Researcher: The target is a glyoxalase/fosfomycin resistance/dioxygenase domain-containing protein from Actinomyces: MKADLSAYITFEGRAREALEHYQTALGGKVLIETFRKWGIPTAPGHEDDVVYGVLRTDDGFVLRVKDRASDEEPVEQGTAWALCLNGEEAERLTACWNALTEGATIIEPLQEMPWGDLNGALIDAFGIRWSVNIGSSE

The starting nanobody, numbered sequentially along its chain, is: QWQLVESGGGLVQAGGSLRLSCTASGFTFSRYYFGWYRQTAGNEREWVAFINRKGSTNYADSVKGRFTISRDNAKNTVYLQMNSLKPEDTAVYYCATIRLGGLPSRSWGQGTPVTVSS

Co-folded model of the target and the binder:
Amino acid sequence: MKADLSAYITFEGRAREALEHYQTALGGKVLIETFRKWGIPTAPGHEDDVVYGVLRTDDGFVLRVKDRASDEEPVEQGTAWALCLNGEEAERLTACWNALTEGATIIEPLQEMPWGDLNGALIDAFGIRWSVNIGSSE
Amino acid sequence: QWQLVESGGGLVQAGGSLRLSCTASGFTFSRYYFGWYRQTAGNEREWVAFINRKGSTNYADSVKGRFTISRDNAKNTVYLQMNSLKPEDTAVYYCATIRLGGLPSRSWGQGTPVTVSS
């Protein structure tokens, strides 16, 4: 297999919810492995947290997620990076944007820029930054 | 070259005992978590026992009180002591390393078959 590159995002107990939210927004198939299935001890009530999760979208994008194990460093998402959806399929990408806004903080509304693209930015319900750009024409 | 090699499987009568061994080479044994898993035909591998770097353990409900996982860091070996064996314990038993930092993963041995006859 040739090398691939994807986002790999750590959550604090919400990775399943996040991945399912992204599946709703982007489409595709989800695989989830749990601490319970692997036999790894957790704090009570966290046995079904995600040790490893993957969304493979219909367009072939890959998002990888996990929940922080109790002995790992606390999660800090920061401001330095974002996931970017970019393309020209206006109806589809607008639908993706709308799904991502559920529970989100809108940084820049999805709106027409002087050069004709639609562009928007948000922090989703799980604290992940997204930028969406929809190219003009075709 | 890293590898895990299981041994100690075989045929045993119900109520009997077996001790499985898993010898590791090609990596720093003391830094890894280990688990035992088992698989019957047509099913996914089922977790059986877990041991962390400090020797703390966890067991599936179906084997609690009958199976004991242990490790000997000096011999780079993980053990599974299986007592009071039942026919439903019949499976291929696999040893795995477990890594949680970075991209979580399990790395498997080749397996050792265990048959418990009634």

Modeller: All structures and binding outcomes here are computed predictions, not measurements.

Researcher: What do the binder mutations Y33H in CDR1 and R106Y in CDR3 do to binding?

Modeller: They weaken predicted binding, so the starting sequence remains the working design. Neither version can be placed reliably on the target, which leaves no contacts to explain the loss.

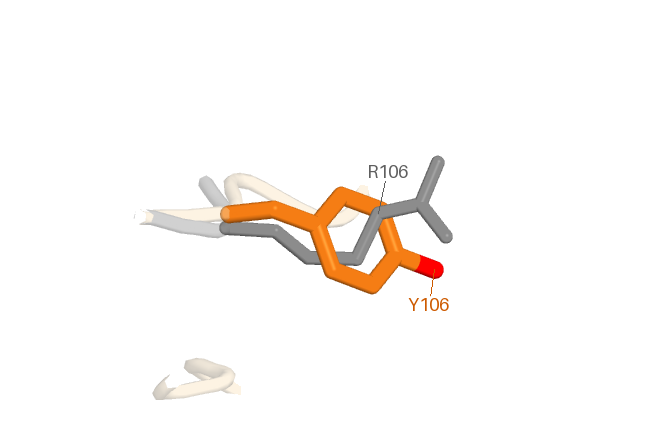
R106Y, with the old binder overlaid on the new pose, shows the old side chain in gray and the new in orange; target residues, blue elsewhere, are too distant to draw. Each close-up shows one of several predicted models, with close polar atoms joined by dashes; the text follows the consensus of the predictions, so the two can differ.

Researcher: Is the binder worse after T57I in CDR2?

Modeller: No, it is predicted to bind better, and T57I is kept. The binder now has a well-defined pose, with I57 just grazing target P41. A nonpolar side chain may suit that proline, but so faint a contact hardly explains the gain.

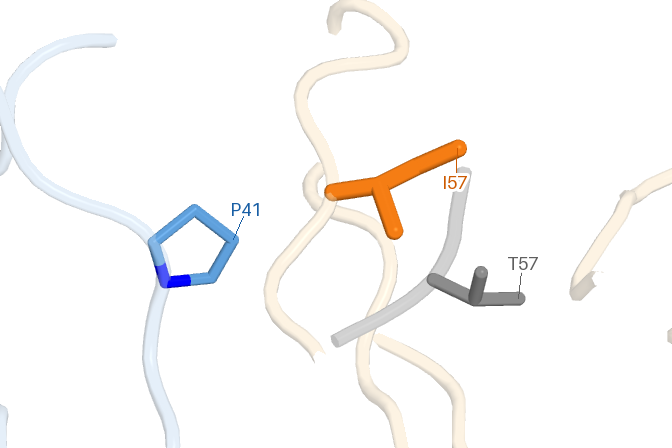
T57I is shown with target P41.

Researcher: Gain, loss or no change from G102P in CDR3?

Modeller: No predicted change, so G102 stays. Its backbone hydrogen bond to target Y8 gives way to proline packing against that tyrosine. Binder L100 also loses its backbone bond to target K66, and binder L103 leaves target Y52. The new packing may offset those losses.

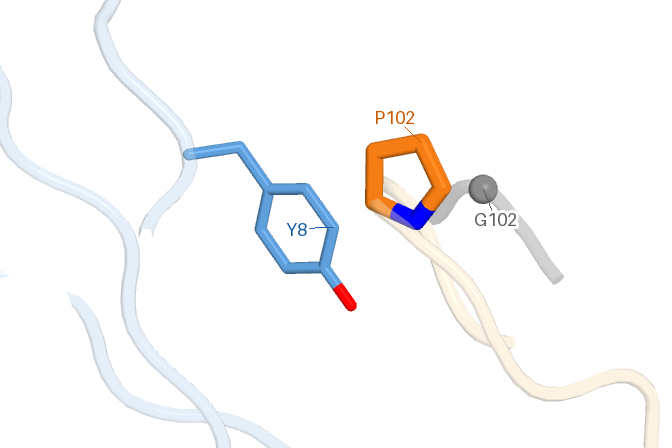
G102P is shown with target Y8.

Researcher: Can you tell me whether Y33L in CDR1 improves or worsens binding?

Modeller: It improves modelled binding and joins the working design. Tyrosine lies against target I40, P41 and D71 and hydrogen-bonds to D71, while leucine keeps only I40. A smaller aliphatic side chain may fit beside that isoleucine well enough to outweigh the lost contacts.

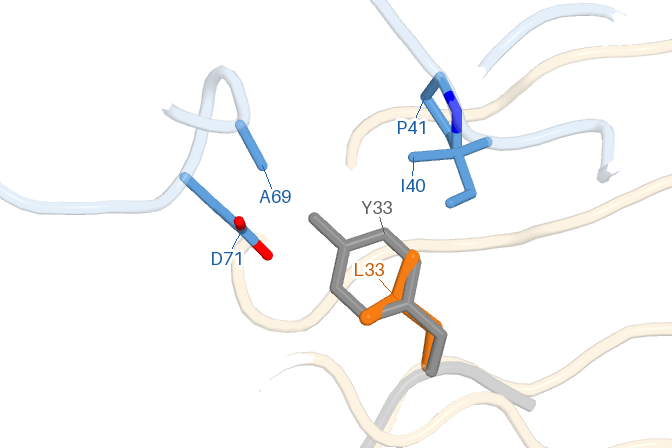
Y33L is shown with target I40, P41, A69 and D71.

Researcher: What do N52D in CDR2 and G101D in CDR3 do to binding?

Modeller: They strengthen it in the prediction, and both carry forward. Binder D52 rests against target P41 and D71 as the asparagine does, but brings a negative charge close to D71. Binder D101 replaces a glycine with no lasting contact and sits near target E72. Like charges normally repel, so these contacts do not explain the gain.

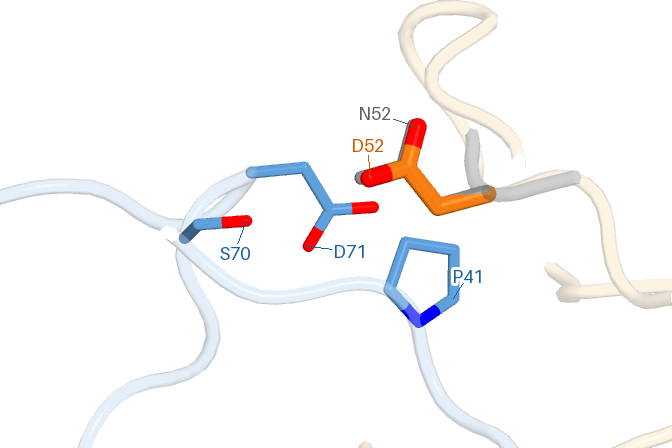
N52D is shown with target P41, S70 and D71.

Researcher: Is the CDR3 mutant L103I a worse binder than the working design?

Modeller: No, it is expected to bind about the same, and L103 stays. Both side chains lean on target Y52, and their similar size and hydrophobicity probably make them interchangeable there.

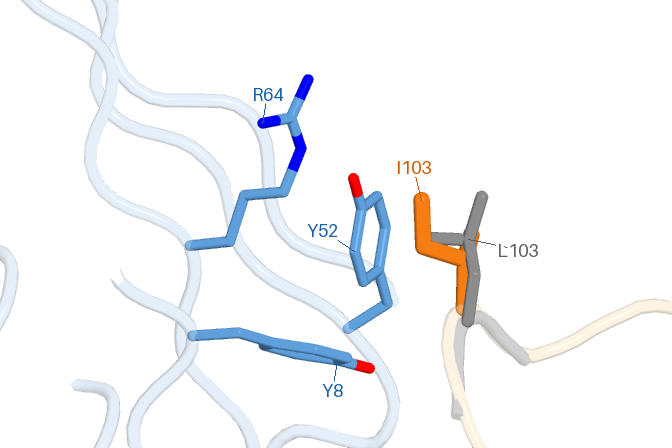
L103I is shown with target Y8, Y52 and R64.

Researcher: Gain, loss or no change from L33F in CDR1?

Modeller: A large predicted loss, so L33 stays. Leucine contacts target I40, whereas phenylalanine finds no stable partner. Binder L100 now meets I40, and binder D101 is no longer near target E72. Since leucine also beats tyrosine, the position seems to suit an aliphatic side chain better than a bulky ring.

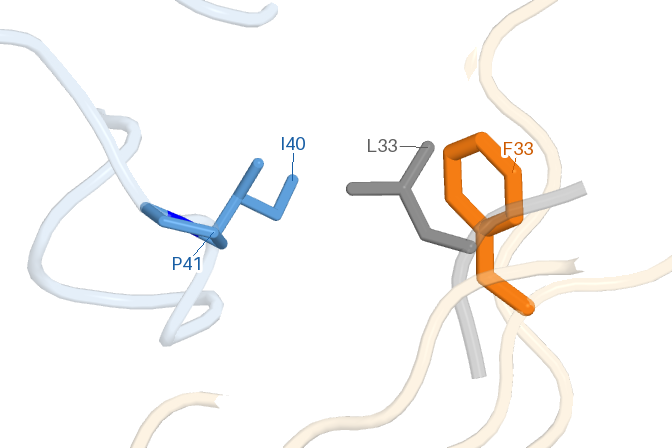
L33F is shown with target I40 and P41.

Researcher: Do F34M in CDR1 and S56L in CDR2 improve or worsen binding?

Modeller: They improve computed binding, and both enter the working design. Position 34 has no persistent target contact with either residue. At 56, serine only brushes target P41, while leucine settles against P41 and T42. That added nonpolar surface may help, but its effect cannot be separated from that of F34M.

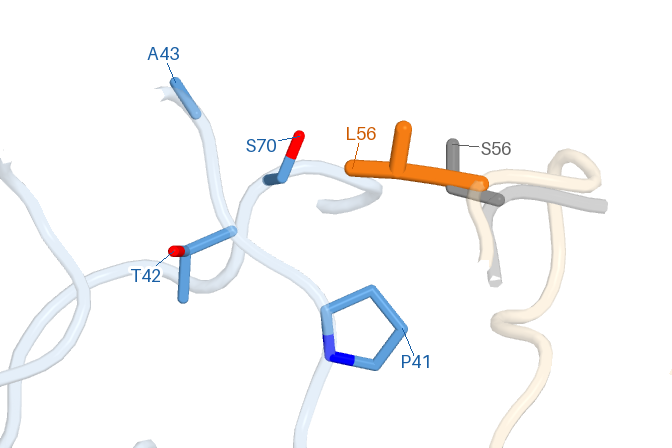
S56L is shown with target P41, T42, A43 and S70.

Researcher: What does F50S in CDR2 do to binding?

Modeller: It greatly weakens predicted binding, so F50 stays. The phenylalanine covers target G39 and P41, and with serine the binder has no reliable pose. A small polar side chain probably cannot replace that broad hydrophobic surface.

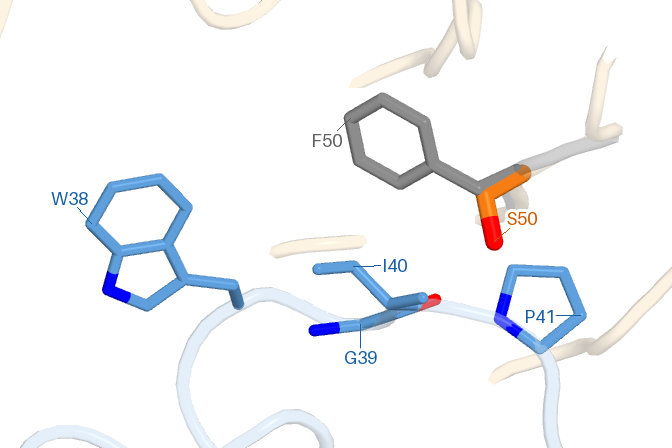
F50S, with the mutant overlaid on the earlier design's pose, is shown with target W38, G39, I40 and P41.

Researcher: Is the binder worse after F50Q and I57L, both in CDR2?

Modeller: Yes, it is predicted to bind far worse, and neither is kept. Glutamine retains contact with target G39 and hydrogen-bonds to the backbone of W38 and G39, but gives up P41. Binder L57 skims P41 just as isoleucine does. Elsewhere, binder W47 loses its packing with target W38 and binder K54 its bond to the target D71 backbone, while binder L100 gains target I40. The new polar bonds seem a poor substitute for nonpolar cover at 50.

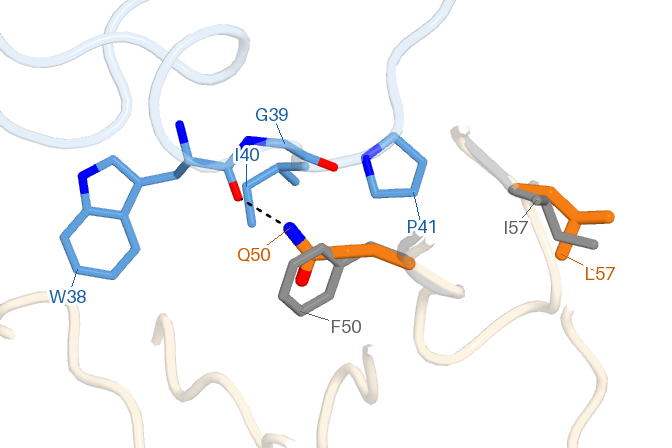
F50Q and I57L are shown with target W38, G39, I40 and P41.

Researcher: Gain, loss or no change from L56A with I57T in CDR2?

Modeller: No change in modelled binding, so the working design keeps L56 and I57. Alanine trades leucine's packing against target P41 and T42 for a glancing contact with P41, and position 57 stays marginal. The contacts do not explain why this costs nothing after the earlier gains, but the leucine's packing appears dispensable here.

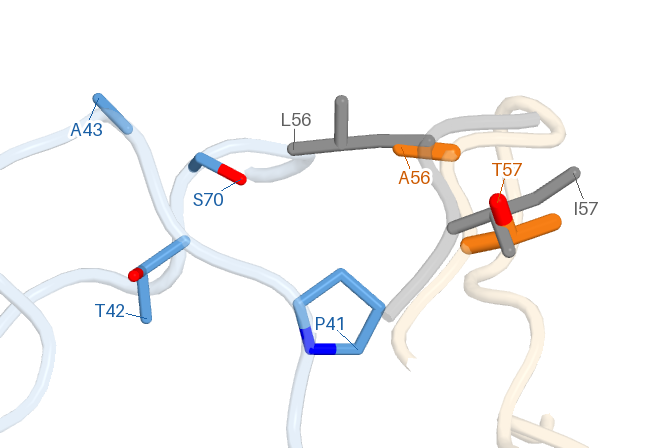
L56A and I57T are shown with target P41, T42, A43 and S70.

Researcher: Can you tell me whether K54L in CDR2 improves or worsens binding?

Modeller: It worsens predicted binding, so K54 stays. Leucine still touches target D71 but lacks lysine's hydrogen bond to its backbone. Binder R53 picks up that bond while losing its salt bridges to target D71 and E72. Binder D52 also leaves target P41, and binder L100 gains target I40. Lysine probably suits this acidic loop and may leave R53 free to pair with its charges.

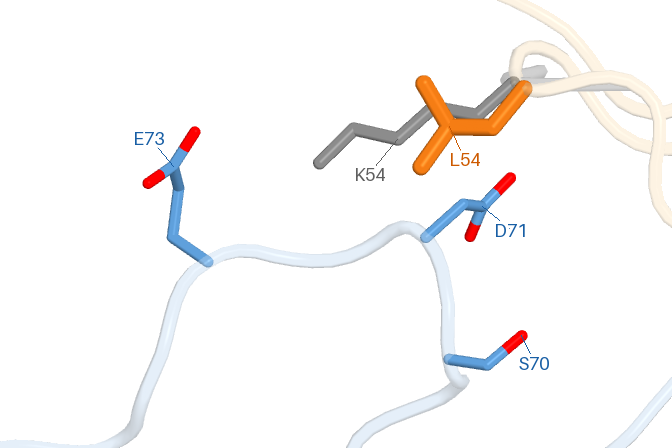
K54L is shown with target S70, D71 and E73.

Researcher: What do N58Y in CDR2 and L103G in CDR3 do to binding?

Modeller: They sharply weaken computed binding, and both are dropped. Tyrosine keeps target P41, adds T42 and hydrogen-bonds to S70, but loses asparagine's bond to the target G39 backbone. Glycine exchanges leucine's packing against target Y52 for a backbone bond to target Y8.

The surrounding interface rearranges too. Binder L33 leaves target I40, and binder W47 trades target R36 and W38 for P41. Binder Y37 and R106 form bonds to the target backbone, apparently without making up the loss. Either mutation could be responsible.

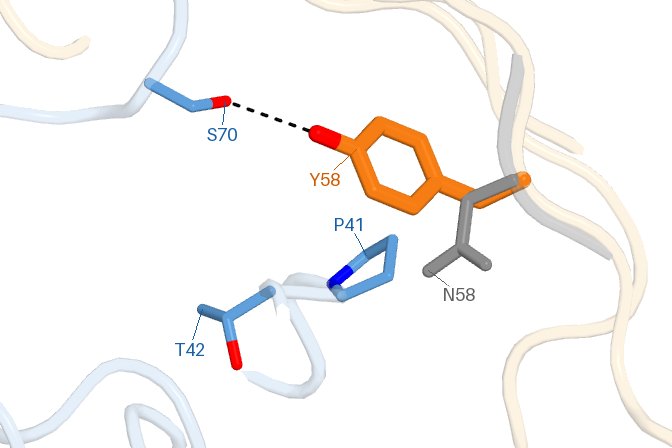
N58Y, with the old binder overlaid on the new pose, is shown with target P41, T42 and S70.

Researcher: Is the CDR3 mutant with I98L and R106K worse than the working design?

Modeller: Yes, it is expected to bind worse, so I98 and R106 stay. Position 98 still lies against target W38 and I40, position 106 still meets W38, and binder L100 gains I40. Side-chain shape may matter, but the contacts show no clear cause.

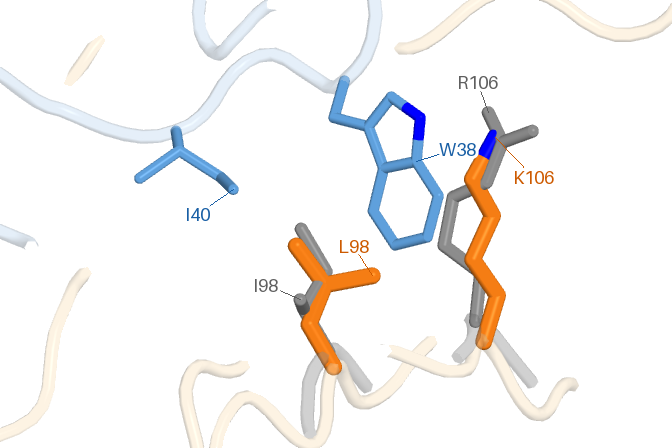
I98L and R106K are shown with target W38 and I40.

Researcher: Gain, loss or no change from I98A alone?

Modeller: A predicted loss, and I98 stays. Isoleucine reaches both target W38 and I40, whereas alanine only grazes I40. Binder F50 gains contact with I40, but a methyl group at 98 is probably too small to fill the space beside these hydrophobic residues.

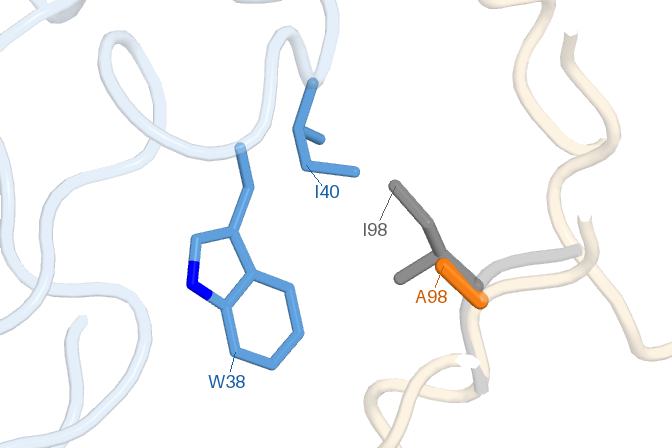
I98A is shown with target W38 and I40.

Researcher: Do F50I and I57M in CDR2 improve or worsen binding?

Modeller: Neither; the pair looks neutral in the prediction, and the working design is unchanged. Isoleucine covers target G39 and P41 as phenylalanine does, and position 57 still scarcely reaches P41. Binder W47 and K54 lose their bonds to the target backbone, and binder P104 leaves target V51, with no evident net cost. Set beside serine and glutamine, this suggests that 50 needs hydrophobic bulk but not necessarily a ring.

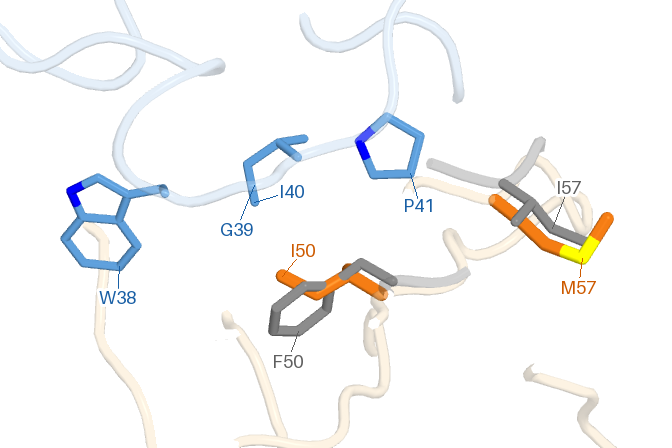
F50I and I57M are shown with target W38, G39, I40 and P41.

Researcher: What do I57F and N58M in CDR2 do to binding?

Modeller: They greatly weaken modelled binding, and neither carries forward. Position 57 loses its faint contact with target P41. Methionine keeps P41 but cannot replace asparagine's hydrogen bond to the target G39 backbone. Binder L33, Y37, W47 and R106 change partners just as in the mutant containing N58Y. That shared pattern suggests N58 helps hold the pose, although neither mutant isolates it.

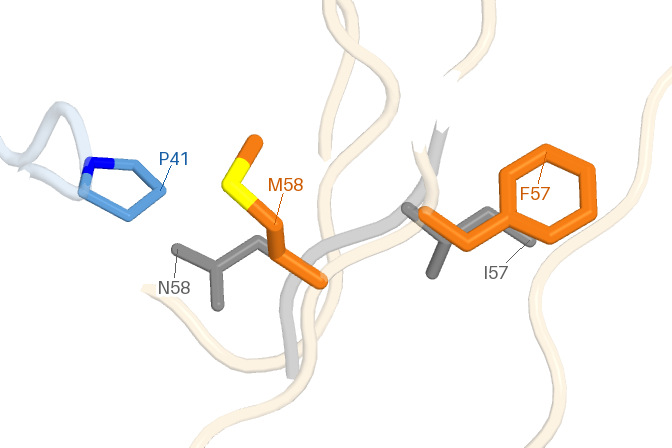
N58M and I57F, with the old binder overlaid on the new pose, are shown with target P41.

Researcher: Is the binder worse after L56V in CDR2 and G102W in CDR3?

Modeller: Yes, its predicted binding is worse, so both are dropped. Valine keeps target P41 but loses T42, tryptophan preserves glycine's backbone bond to target Y8, and binder K54 loses its bond to the target D71 backbone. Since alanine at 56 is tolerated alongside I57T, losing T42 is unlikely to be the whole cause. Valine's branching or tryptophan's bulk may contribute.

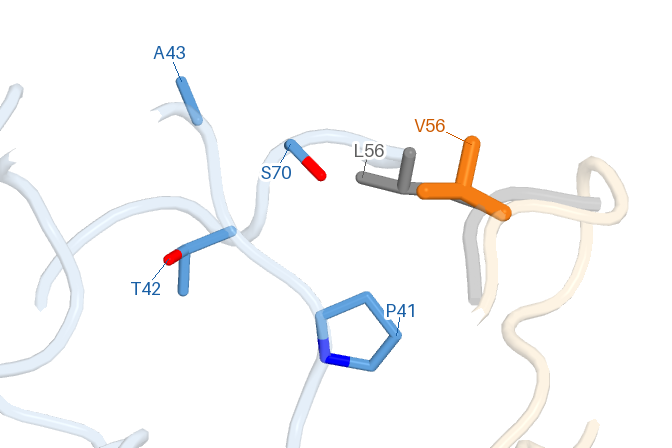
L56V is shown with target P41, T42, A43 and S70.

Researcher: Which design is best overall?

Modeller: The working design carrying Y33L, F34M, N52D, S56L, T57I and G101D. It has a confidently modelled interface and is predicted to bind far better than the start. Its sequence is: QWQLVESGGGLVQAGGSLRLSCTASGFTFSRYLMGWYRQTAGNEREWVAFIDRKGLINYADSVKGRFTISRDNAKNTVYLQMNSLKPEDTAVYYCATIRLDGLPSRSWGQGTPVTVSS

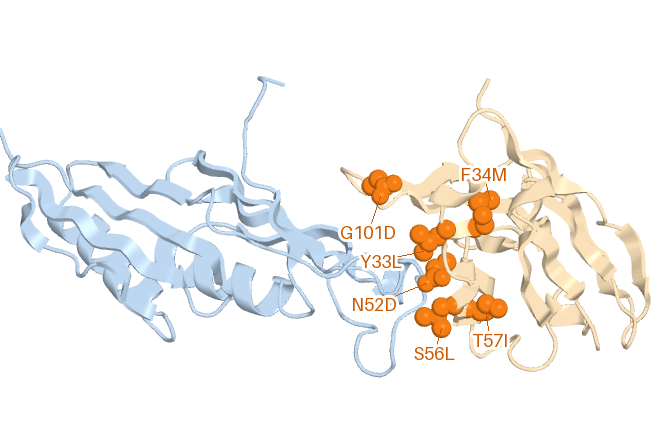
The whole final complex shows the target in pale blue and the binder in pale orange, with side chains that differ from the start as orange spheres.

Researcher: What does this target want from a binder?

Modeller: The predictions favor hydrophobic cover over target W38, G39, I40 and P41. On the binder, that means leucine at 33, phenylalanine or isoleucine at 50 and isoleucine at 98, supported by framework W47 and by R106. They also favor asparagine at 58, probably for its bond to the target G39 backbone.

At target D71 and E72, they favor basic, hydrogen-bonding side chains such as binder R53 and K54, although the paired aspartates at 52 and 101 are favorable too. In CDR3, the backbones of L100 and G102 bond to target K66 and Y8, while P104 and a leucine or isoleucine at 103 meet target Y52. Binder positions 56 and 57 appear to allow some variety.

The changes to avoid, on these predictions, are an aromatic ring at 33, a polar residue at 50, leucine in place of K54, alanine at 98 and, with less certain attribution, a bulky replacement for N58.